A tryptophan on a helix, with leucines nearby and a stretch of β-strand alongside, is the most distinctive residue of this site. The target is a SAICAR synthetase/ADE2 N-terminal domain-containing protein from Bilateria, possibly just one domain of it, and the binder is a 65-residue miniprotein.

Target sequence: MFGIKTHFIRKQDDKSFVARNCAMVPIEWVTRRIATGSFLKRNPGVNEGYRFCPPKLETFYKDDANHDPQWSTEQLIEAKLKCGSVTIGPEEVQIMLRTTRTVFEILEKAWASLNCSLIDMKVEYGVDLQTGVAHSSYPEAPVGL

Starting binder: DEVEVEDAGGGTNRLRVRLPFPVMKLELPVQRPVDPDDPEARRESRRELRRIAPRKVRRALAALQ

Predicted structure:
Amino acid sequence: MFGIKTHFIRKQDDKSFVARNCAMVPIEWVTRRIATGSFLKRNPGVNEGYRFCPPKLETFYKDDANHDPQWSTEQLIEAKLKCGSVTIGPEEVQIMLRTTRTVFEILEKAWASLNCSLIDMKVEYGVDLQTGVAHSSYPEAPVGL
Amino acid sequence: DEVEVEDAGGGTNRLRVRLPFPVMKLELPVQRPVDPDDPEARRESRRELRRIAPRKVRRALAALQ
Repeated sequence: MFGIKTHFIRKQDDKSFVARNCAMVPIEWVTRRIATGSFLKRNPGVNEGYRFCPPKLETFYKDDANHDPQWSTEQLIEAKLKCGSVTIGPEEVQIMLRTTRTVFEILEKAWASLNCSLIDMKVEYGVDLQTGVAHSSYPEAPVGL
Repeated sequence: DEVEVEDAGGGTNRLRVRLPFPVMKLELPVQRPVDPDDPEARRESRRELRRIAPRKVRRALAALQ
């Protein structure tokens, strides 16, 4: 009962840390550099280790009962998902797609500096229940990245 | 810790990162140059990742500001 509203982790100074109350968009936003795991199972003709240039973006609807089906961008827009007071339309989808791509590229470069490879990335976004603005680490900025 | 590290095999580790602001859940399979057939080396790699990953992820994402 307290889960969703207070699931933020408190750390660091542990003082008056404030957690935002967010409704999660029920989509997994995936960016892949290397073909592994579930991608290979869905695409039997692809060799393990195949490198996507540019990275491949995929979106999955979070529905455990139906094994998180892959949705196209068109299906995502047509679903008109409601998250808090916000309906996820074409503009919201584009913001999240661009943010996902940018975050992957930044993280990939960051890990490469340690001689590590980022295979893929899975992101989830939340919508602020008070403002209705979709939040990532970079809420409005991702549009102009 | 806000980072969970799971062995994904083949020298790959899957990081699950929860960021406090804004709400963003990241799942990051990161491959390190470690002998995949050496269990002790893989265990040390996971331990190192748990130690460094929170700062590395936060620092990299802060650069988006």

Every structure here is computed, and every verdict on binding is a prediction drawn from a modelled interface, not a measurement. The starting binder has no reliably placed position on the target. Each step mutates the best design so far and is compared with it.

## Step 1: Positions 15 and 33

Leu15Gln, in the binder's second strand, and Pro33Leu, in a loop, are together predicted to impair binding. One makes a hydrophobic side chain polar, and the other frees a constrained backbone. Neither version docks convincingly, so contacts cannot explain the result. Both mutations are dropped.

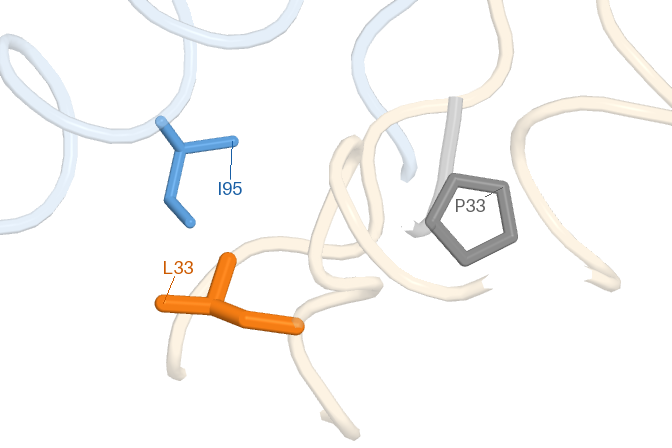
Pro33Leu near target Ile95, with the old binder laid onto the new pose, the old side chain in gray, the new one in orange and the target's residues in blue. Dashes in these pictures mark polar contacts in a single prediction; some don't hold up in repeat predictions, and the text doesn't count them.

## Step 2: Positions 20 and 24

With Pro20Met in a loop and Met24Thr in the third strand, the modelled interaction gets weaker. The loop loses a rigid ring, and the strand trades a long nonpolar side chain for a short polar one. Placement remains too uncertain to blame any contact, and the starting design stays.

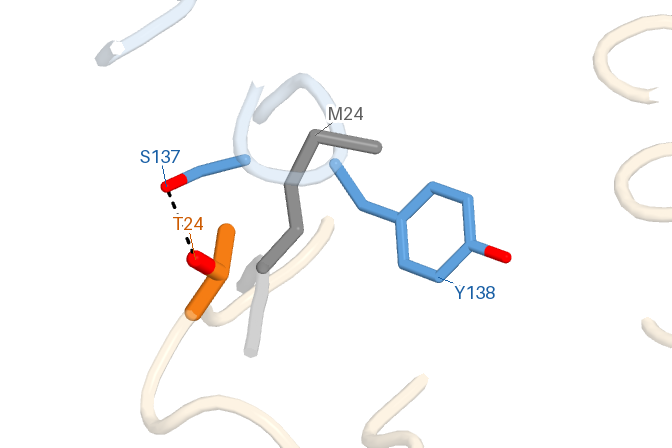
Met24Thr with target Ser137 and Tyr138, the old binder superimposed on the new pose.

## Step 3: Positions 21 and 23

The loop mutations Phe21Met and Val23Ile leave predicted binding about the same. Both preserve hydrophobic character, and the binder still finds no definite seat on the target. The pair is not kept.

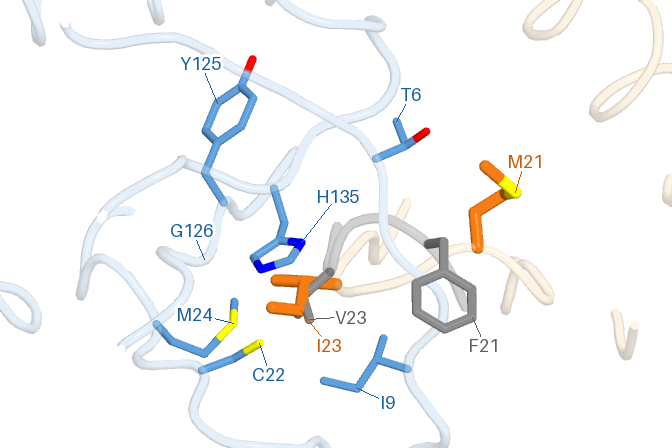
Val23Ile and Phe21Met among target residues including Cys22, Met24, Tyr125 and Gly126.

## Step 4: Positions 27 and 30

Glu27Arg and Val30Ala, both in the third strand, make little difference to the modelled interaction. The arginine reverses a charge but only grazes target Asp120, while the alanine has no lasting contact. Neither is carried forward.

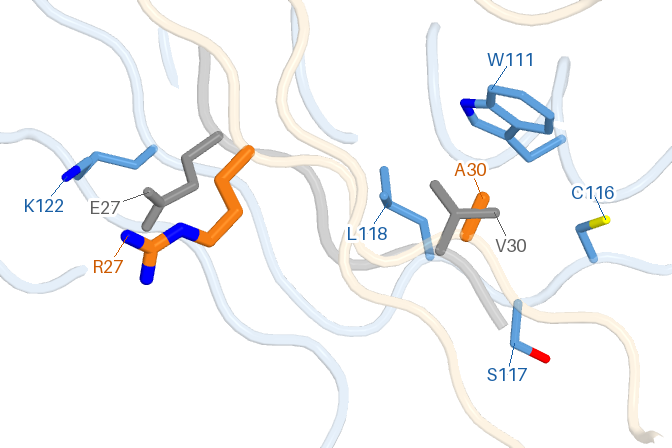
Glu27Arg and Val30Ala with target Trp111, Cys116, Ser117, Leu118 and Lys122.

## Step 5: Methionine at position 61

Leu61Met, in the binder's helix, is predicted to leave binding essentially unchanged. The methionine rests against target Thr6, but this exchange of similar side chains brings no evident advantage. Leucine stays.

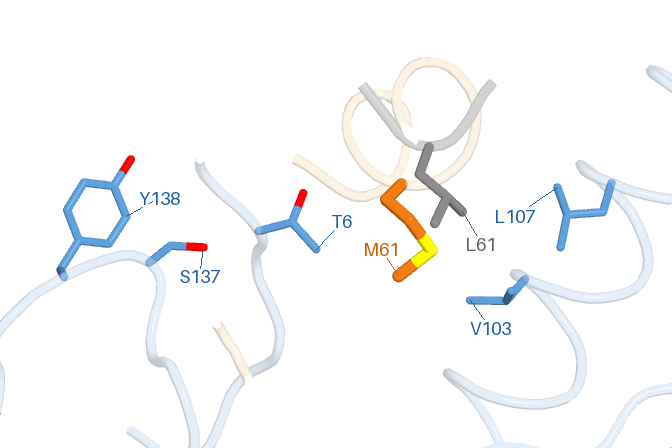
Leu61Met with target Thr6, Val103, Leu107, Ser137 and Tyr138.

## Step 6: Positions 20, 24, 25 and 52

Pro20Ile in a loop, Met24Glu and Lys25Glu in the third strand, and Ile52Leu in the helix are jointly predicted to diminish binding. The strand becomes markedly more acidic, but without a dependable docking arrangement the cause remains open. All four are discarded.

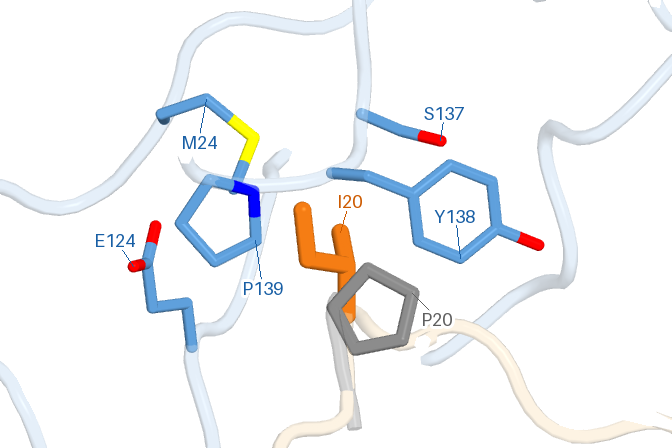
Pro20Ile with target Met24, Glu124 and Tyr138, the old binder laid onto the new pose.

## Step 7: Positions 28 and 29

Leu28Met and Pro29Asn change neighbours in the third strand, and the modelled interaction gets much stronger. The binder now has a defined position. Its Met28 packs against target Leu118 and Met121, while its Asn29 forms backbone hydrogen bonds with target Ile119 and Asp120 and also hydrogen-bonds separately to that aspartate.

Proline lacks the amide hydrogen used in strand pairing, so its removal plausibly lets the binder's strand join the target's. The two mutations arrive together, however, and their shares cannot be separated. Both are carried forward.

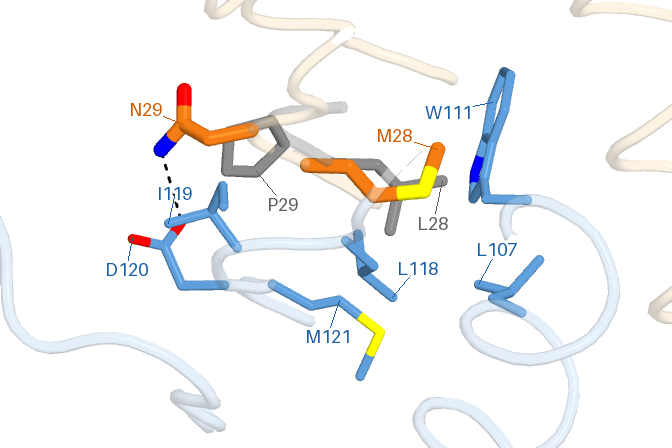
Leu28Met and Pro29Asn with target Leu107, Trp111 and Leu118 through Met121.

## Step 8: Proline at position 61

Leu61Pro, in the helix, is predicted to impair binding. The leucine lies against target Val103 and Leu107, whereas the proline makes no persistent contact, and binder Ala60 meets those residues instead. A small alanine is probably a poor substitute, and proline may also distort the helix. The mutation is rejected.

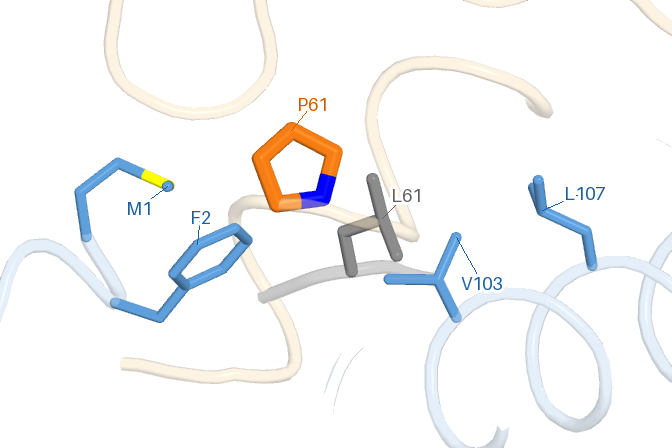
Leu61Pro with target Met1, Phe2, Val103 and Leu107.

## Step 9: Position 23

Val23Ile, in the loop before the third strand, is predicted to improve binding. Valine only brushes target Tyr125 and Gly126, but isoleucine, one carbon larger, settles against target Val123 and Tyr125. That fuller packing apparently outweighs the lost contact between binder Met28 and target Met121, and the mutation is kept. It brought no gain in step 3, where it accompanied Phe21Met in a binder with no settled position.

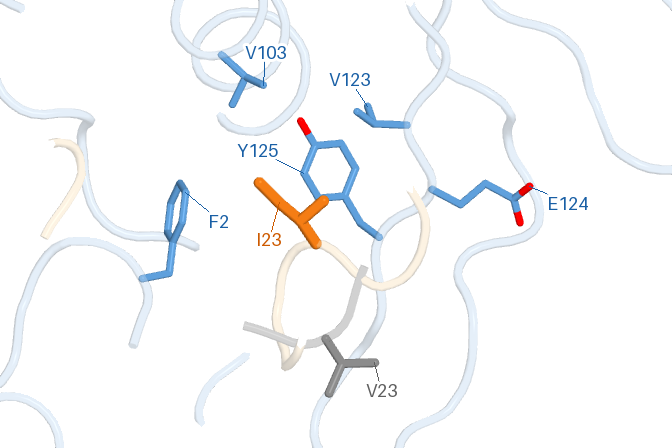
Val23Ile with target Val123, Glu124 and Tyr125, the old binder overlaid on the new pose.

## Step 10: Positions 21, 29, 31 and 34

Phe21Pro and Val34Ile in loops, together with Asn29Leu and Gln31Arg in the third strand, are predicted to boost binding. Binder Phe21 touches a broad patch that includes target Arg20, Cys22, Val127 and Tyr138; proline retains only Cys22. Binder Leu29 gives up the extra hydrogen bond to target Asp120 but preserves the backbone pairing and adds packing against target Ile119.

Like the glutamine before it, binder Arg31 bonds through its backbone to target Ser117 and leans on Ile119. Binder position 34 stays out of steady contact, while binder Leu64 gains target Thr102. The contacts single out no cause, and all four mutations are kept.

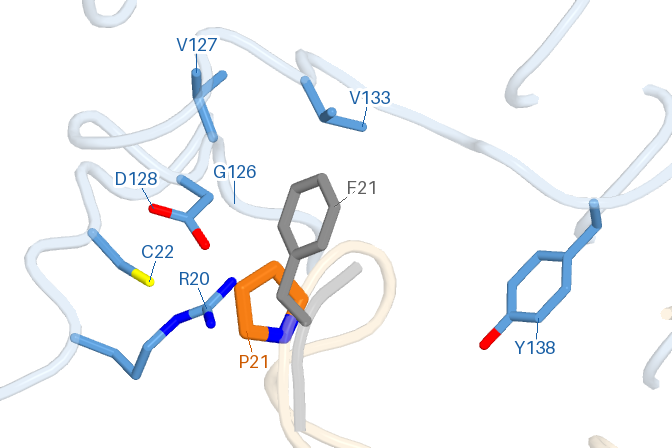
Phe21Pro with target residues including Arg20, Cys22, Val127 and Tyr138.

## Step 11: Positions 27 and 56

After Glu27Ser in the third strand and Lys56Gly in the helix, the modelled interaction is about as strong as before. Serine keeps the backbone bond to target Lys122 but loses the salt bridge and packing, and glycine gives up target Ala110 and Leu114. A new salt bridge from binder Arg14 to target Asp120 may compensate. The pair is not adopted.

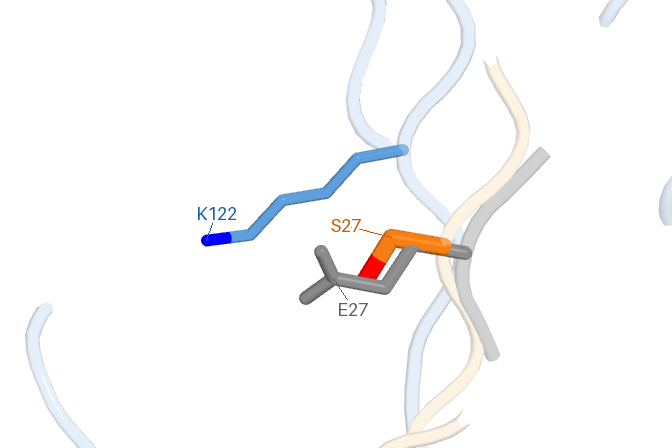
Glu27Ser beside target Lys122.

## Step 12: Positions 25, 27, 31 and 61

Lys25Thr, Glu27Gly and Arg31Ala in the third strand, with Leu61Glu in the helix, are predicted to diminish binding sharply. The original strand residues pair with target Glu124, Lys122 and Ser117, and the leucine covers target Val103; the variant no longer docks reliably at all. Glycine may loosen the strand, and glutamate probably suits the nonpolar patch poorly, but neither effect is isolated. None of the four is kept.

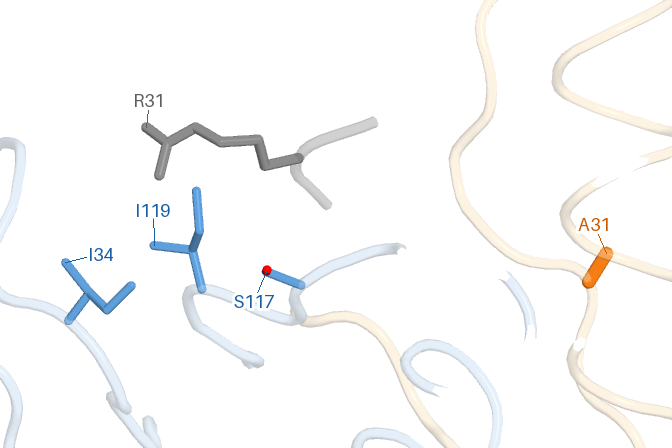
Arg31Ala with target Ile34, Ser117 and Ile119, the variant laid onto the earlier design's pose.

## Step 13: Positions 49 and 64

With the helix mutations Leu49Trp and Leu64Glu, the modelled interaction gets much weaker. Either side chain at binder position 49 touches target Trp111. Binder Leu64 contacts target Thr102, Val103, Ile106 and Tyr138, but glutamate holds only Ile106, and the binder shifts. Charge on a largely hydrophobic surface, the added bulk of tryptophan, or both may be responsible. Both leucines stay.

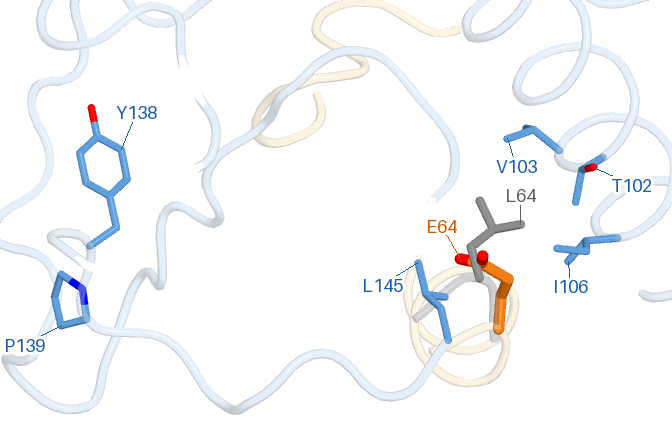
Leu64Glu with target residues including Thr102, Val103, Ile106 and Tyr138.

## Step 14: Position 56

Lys56Phe, in the helix, is predicted to improve binding. The phenyl ring keeps the lysine's contacts with target Ala110 and Leu114 and also reaches Trp111. An aromatic group probably suits this nonpolar patch better than a charged chain does. The gain comes although binder Glu27 loses its salt bridge to target Lys122, and binder Ala53 and Leu64 part from target Trp111 and Thr102, respectively. Phenylalanine is carried forward.

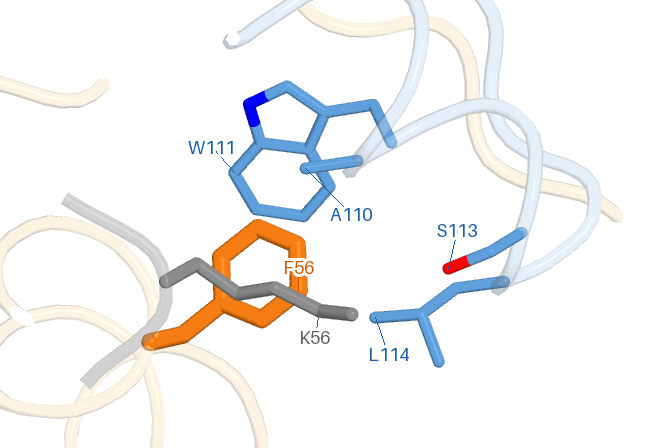
Lys56Phe with target Ala110, Trp111, Ser113 and Leu114.

## Step 15: Positions 22, 26, 27 and 56

Pro22Ile in the loop, Leu26Ala and Glu27Gln in the third strand, and Phe56Leu in the helix are predicted to impair binding severely. Isoleucine loses the backbone bond to target Gly126, alanine no longer reaches target Leu107 and Met121, and the new leucine misses target Leu114. Glutamine preserves the pairing with target Lys122.

The binder shifts, and its Ile23 leaves target Val123 and Tyr125 for Cys22. New packing by binder Met24 and Met28 seemingly cannot repay these scattered losses, and the set is discarded.

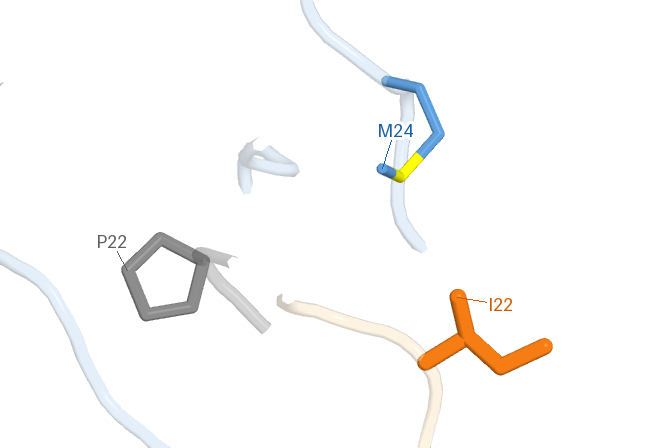
Pro22Ile near target Met24, the old binder superimposed on the new pose.

## Step 16: Position 26

Leu26Phe, in the third strand, makes the modelled interaction far weaker. The ring keeps target Met121 but trades Leu107 for Val103 and Val123. The binder moves: its helix gains contacts with target Trp111 and Leu114, while its loop residues Pro21, Pro22 and Ile23 lose their holds on target Cys22, Gly126 and Val123. Phenylalanine appears too bulky to fit without displacing the loop, so leucine stays.

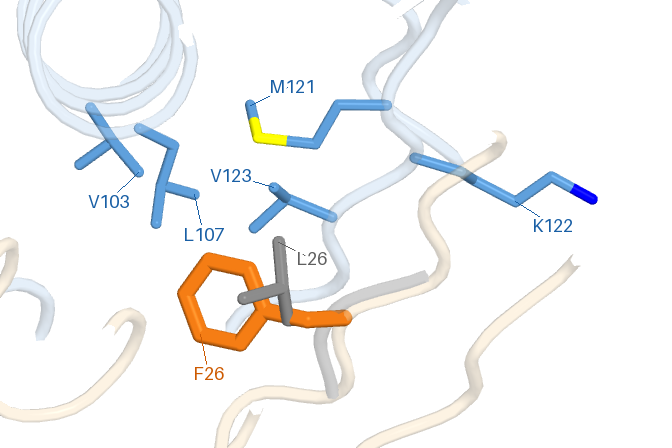
Leu26Phe with target Val103, Leu107, Met121, Lys122 and Val123.

## Step 17: Positions 28 and 56

Met28Leu in the third strand and Phe56Gln in the helix are predicted to diminish binding. Binder position 28 keeps target Leu118 but exchanges Trp111 for Leu107 and Met121. Glutamine still touches target Trp111 and Leu114 but loses Ala110. Binder Leu26 and Leu61 also lose packing on the target helix, although the salt bridge to target Lys122 returns. Poorer nonpolar packing is a likely cause, attributable to either mutation or both. Neither is kept.

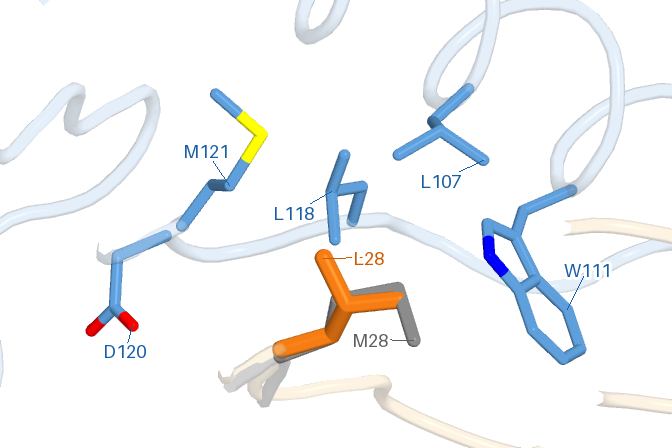
Met28Leu with target Leu107, Trp111, Leu118, Asp120 and Met121.

## Step 18: Position 27

Glu27Thr, in the third strand, has no appreciable effect on predicted binding. Threonine maintains the backbone bond to target Lys122 and adds some packing against it, which suggests that the backbone matters more here than the side chain. Glutamate is retained.

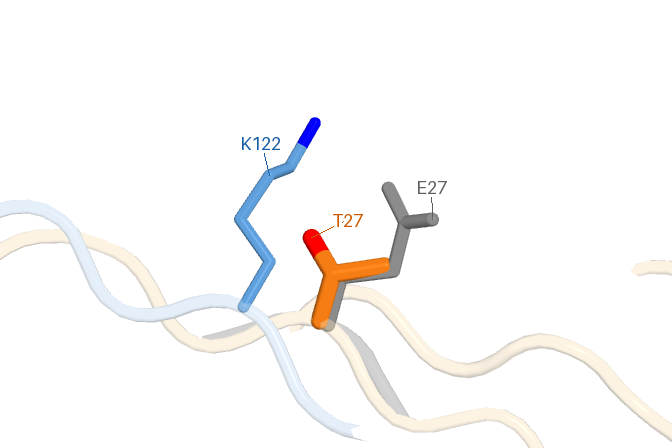
Glu27Thr beside target Lys122.

## The resulting design

The best design overall comes from step 14 and is predicted to bind far better than the start, with a confidently modelled interface. It carries Phe21Pro, Val23Ile, Leu28Met, Pro29Leu (by way of asparagine), Gln31Arg, Val34Ile and Lys56Phe.

Final binder: DEVEVEDAGGGTNRLRVRLPPPIMKLEMLVRRPIDPDDPEARRESRRELRRIAPRFVRRALAALQ

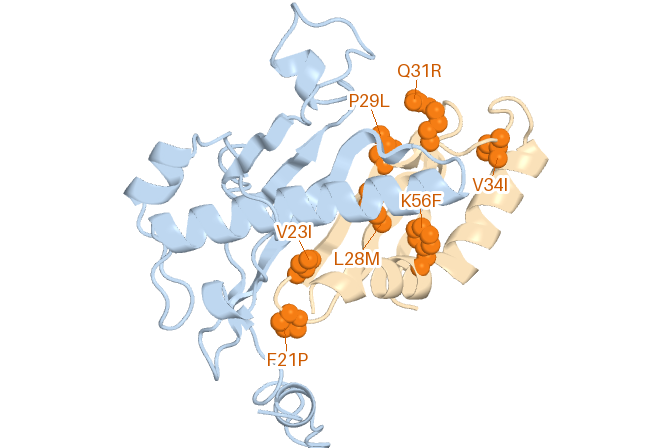
The whole final complex, with the target in pale blue, the binder in pale orange and the side chains that differ from the start as orange spheres.

## What this target wants

The predictions favor a binder whose backbone, from positions 22 to 31, pairs with the target between Ser117 and Gly126. Binder position 29 pairs as either asparagine or leucine, and position 27 tolerates several polar side chains without needing a salt bridge.

They also favor well-fitted hydrophobic side chains. Along the binder's loop and strand, these are isoleucine at 23 against target Val123 and Tyr125, leucine at 26 against target Leu107 and Met121, and methionine at 28 against target Trp111 and Leu118. From the binder's helix, Leu49 and an aromatic ring at 56 meet target Trp111, while leucines at 61 and 64 cover target Val103, Ile106 and Leu107.

The clearest things to avoid in the binder are phenylalanine at 26 and proline at 61. On the less direct evidence of combined mutations, the predictions also disfavor proline at 29, alanine at 26, glycine in the pairing strand, and glutamate at 61 or 64.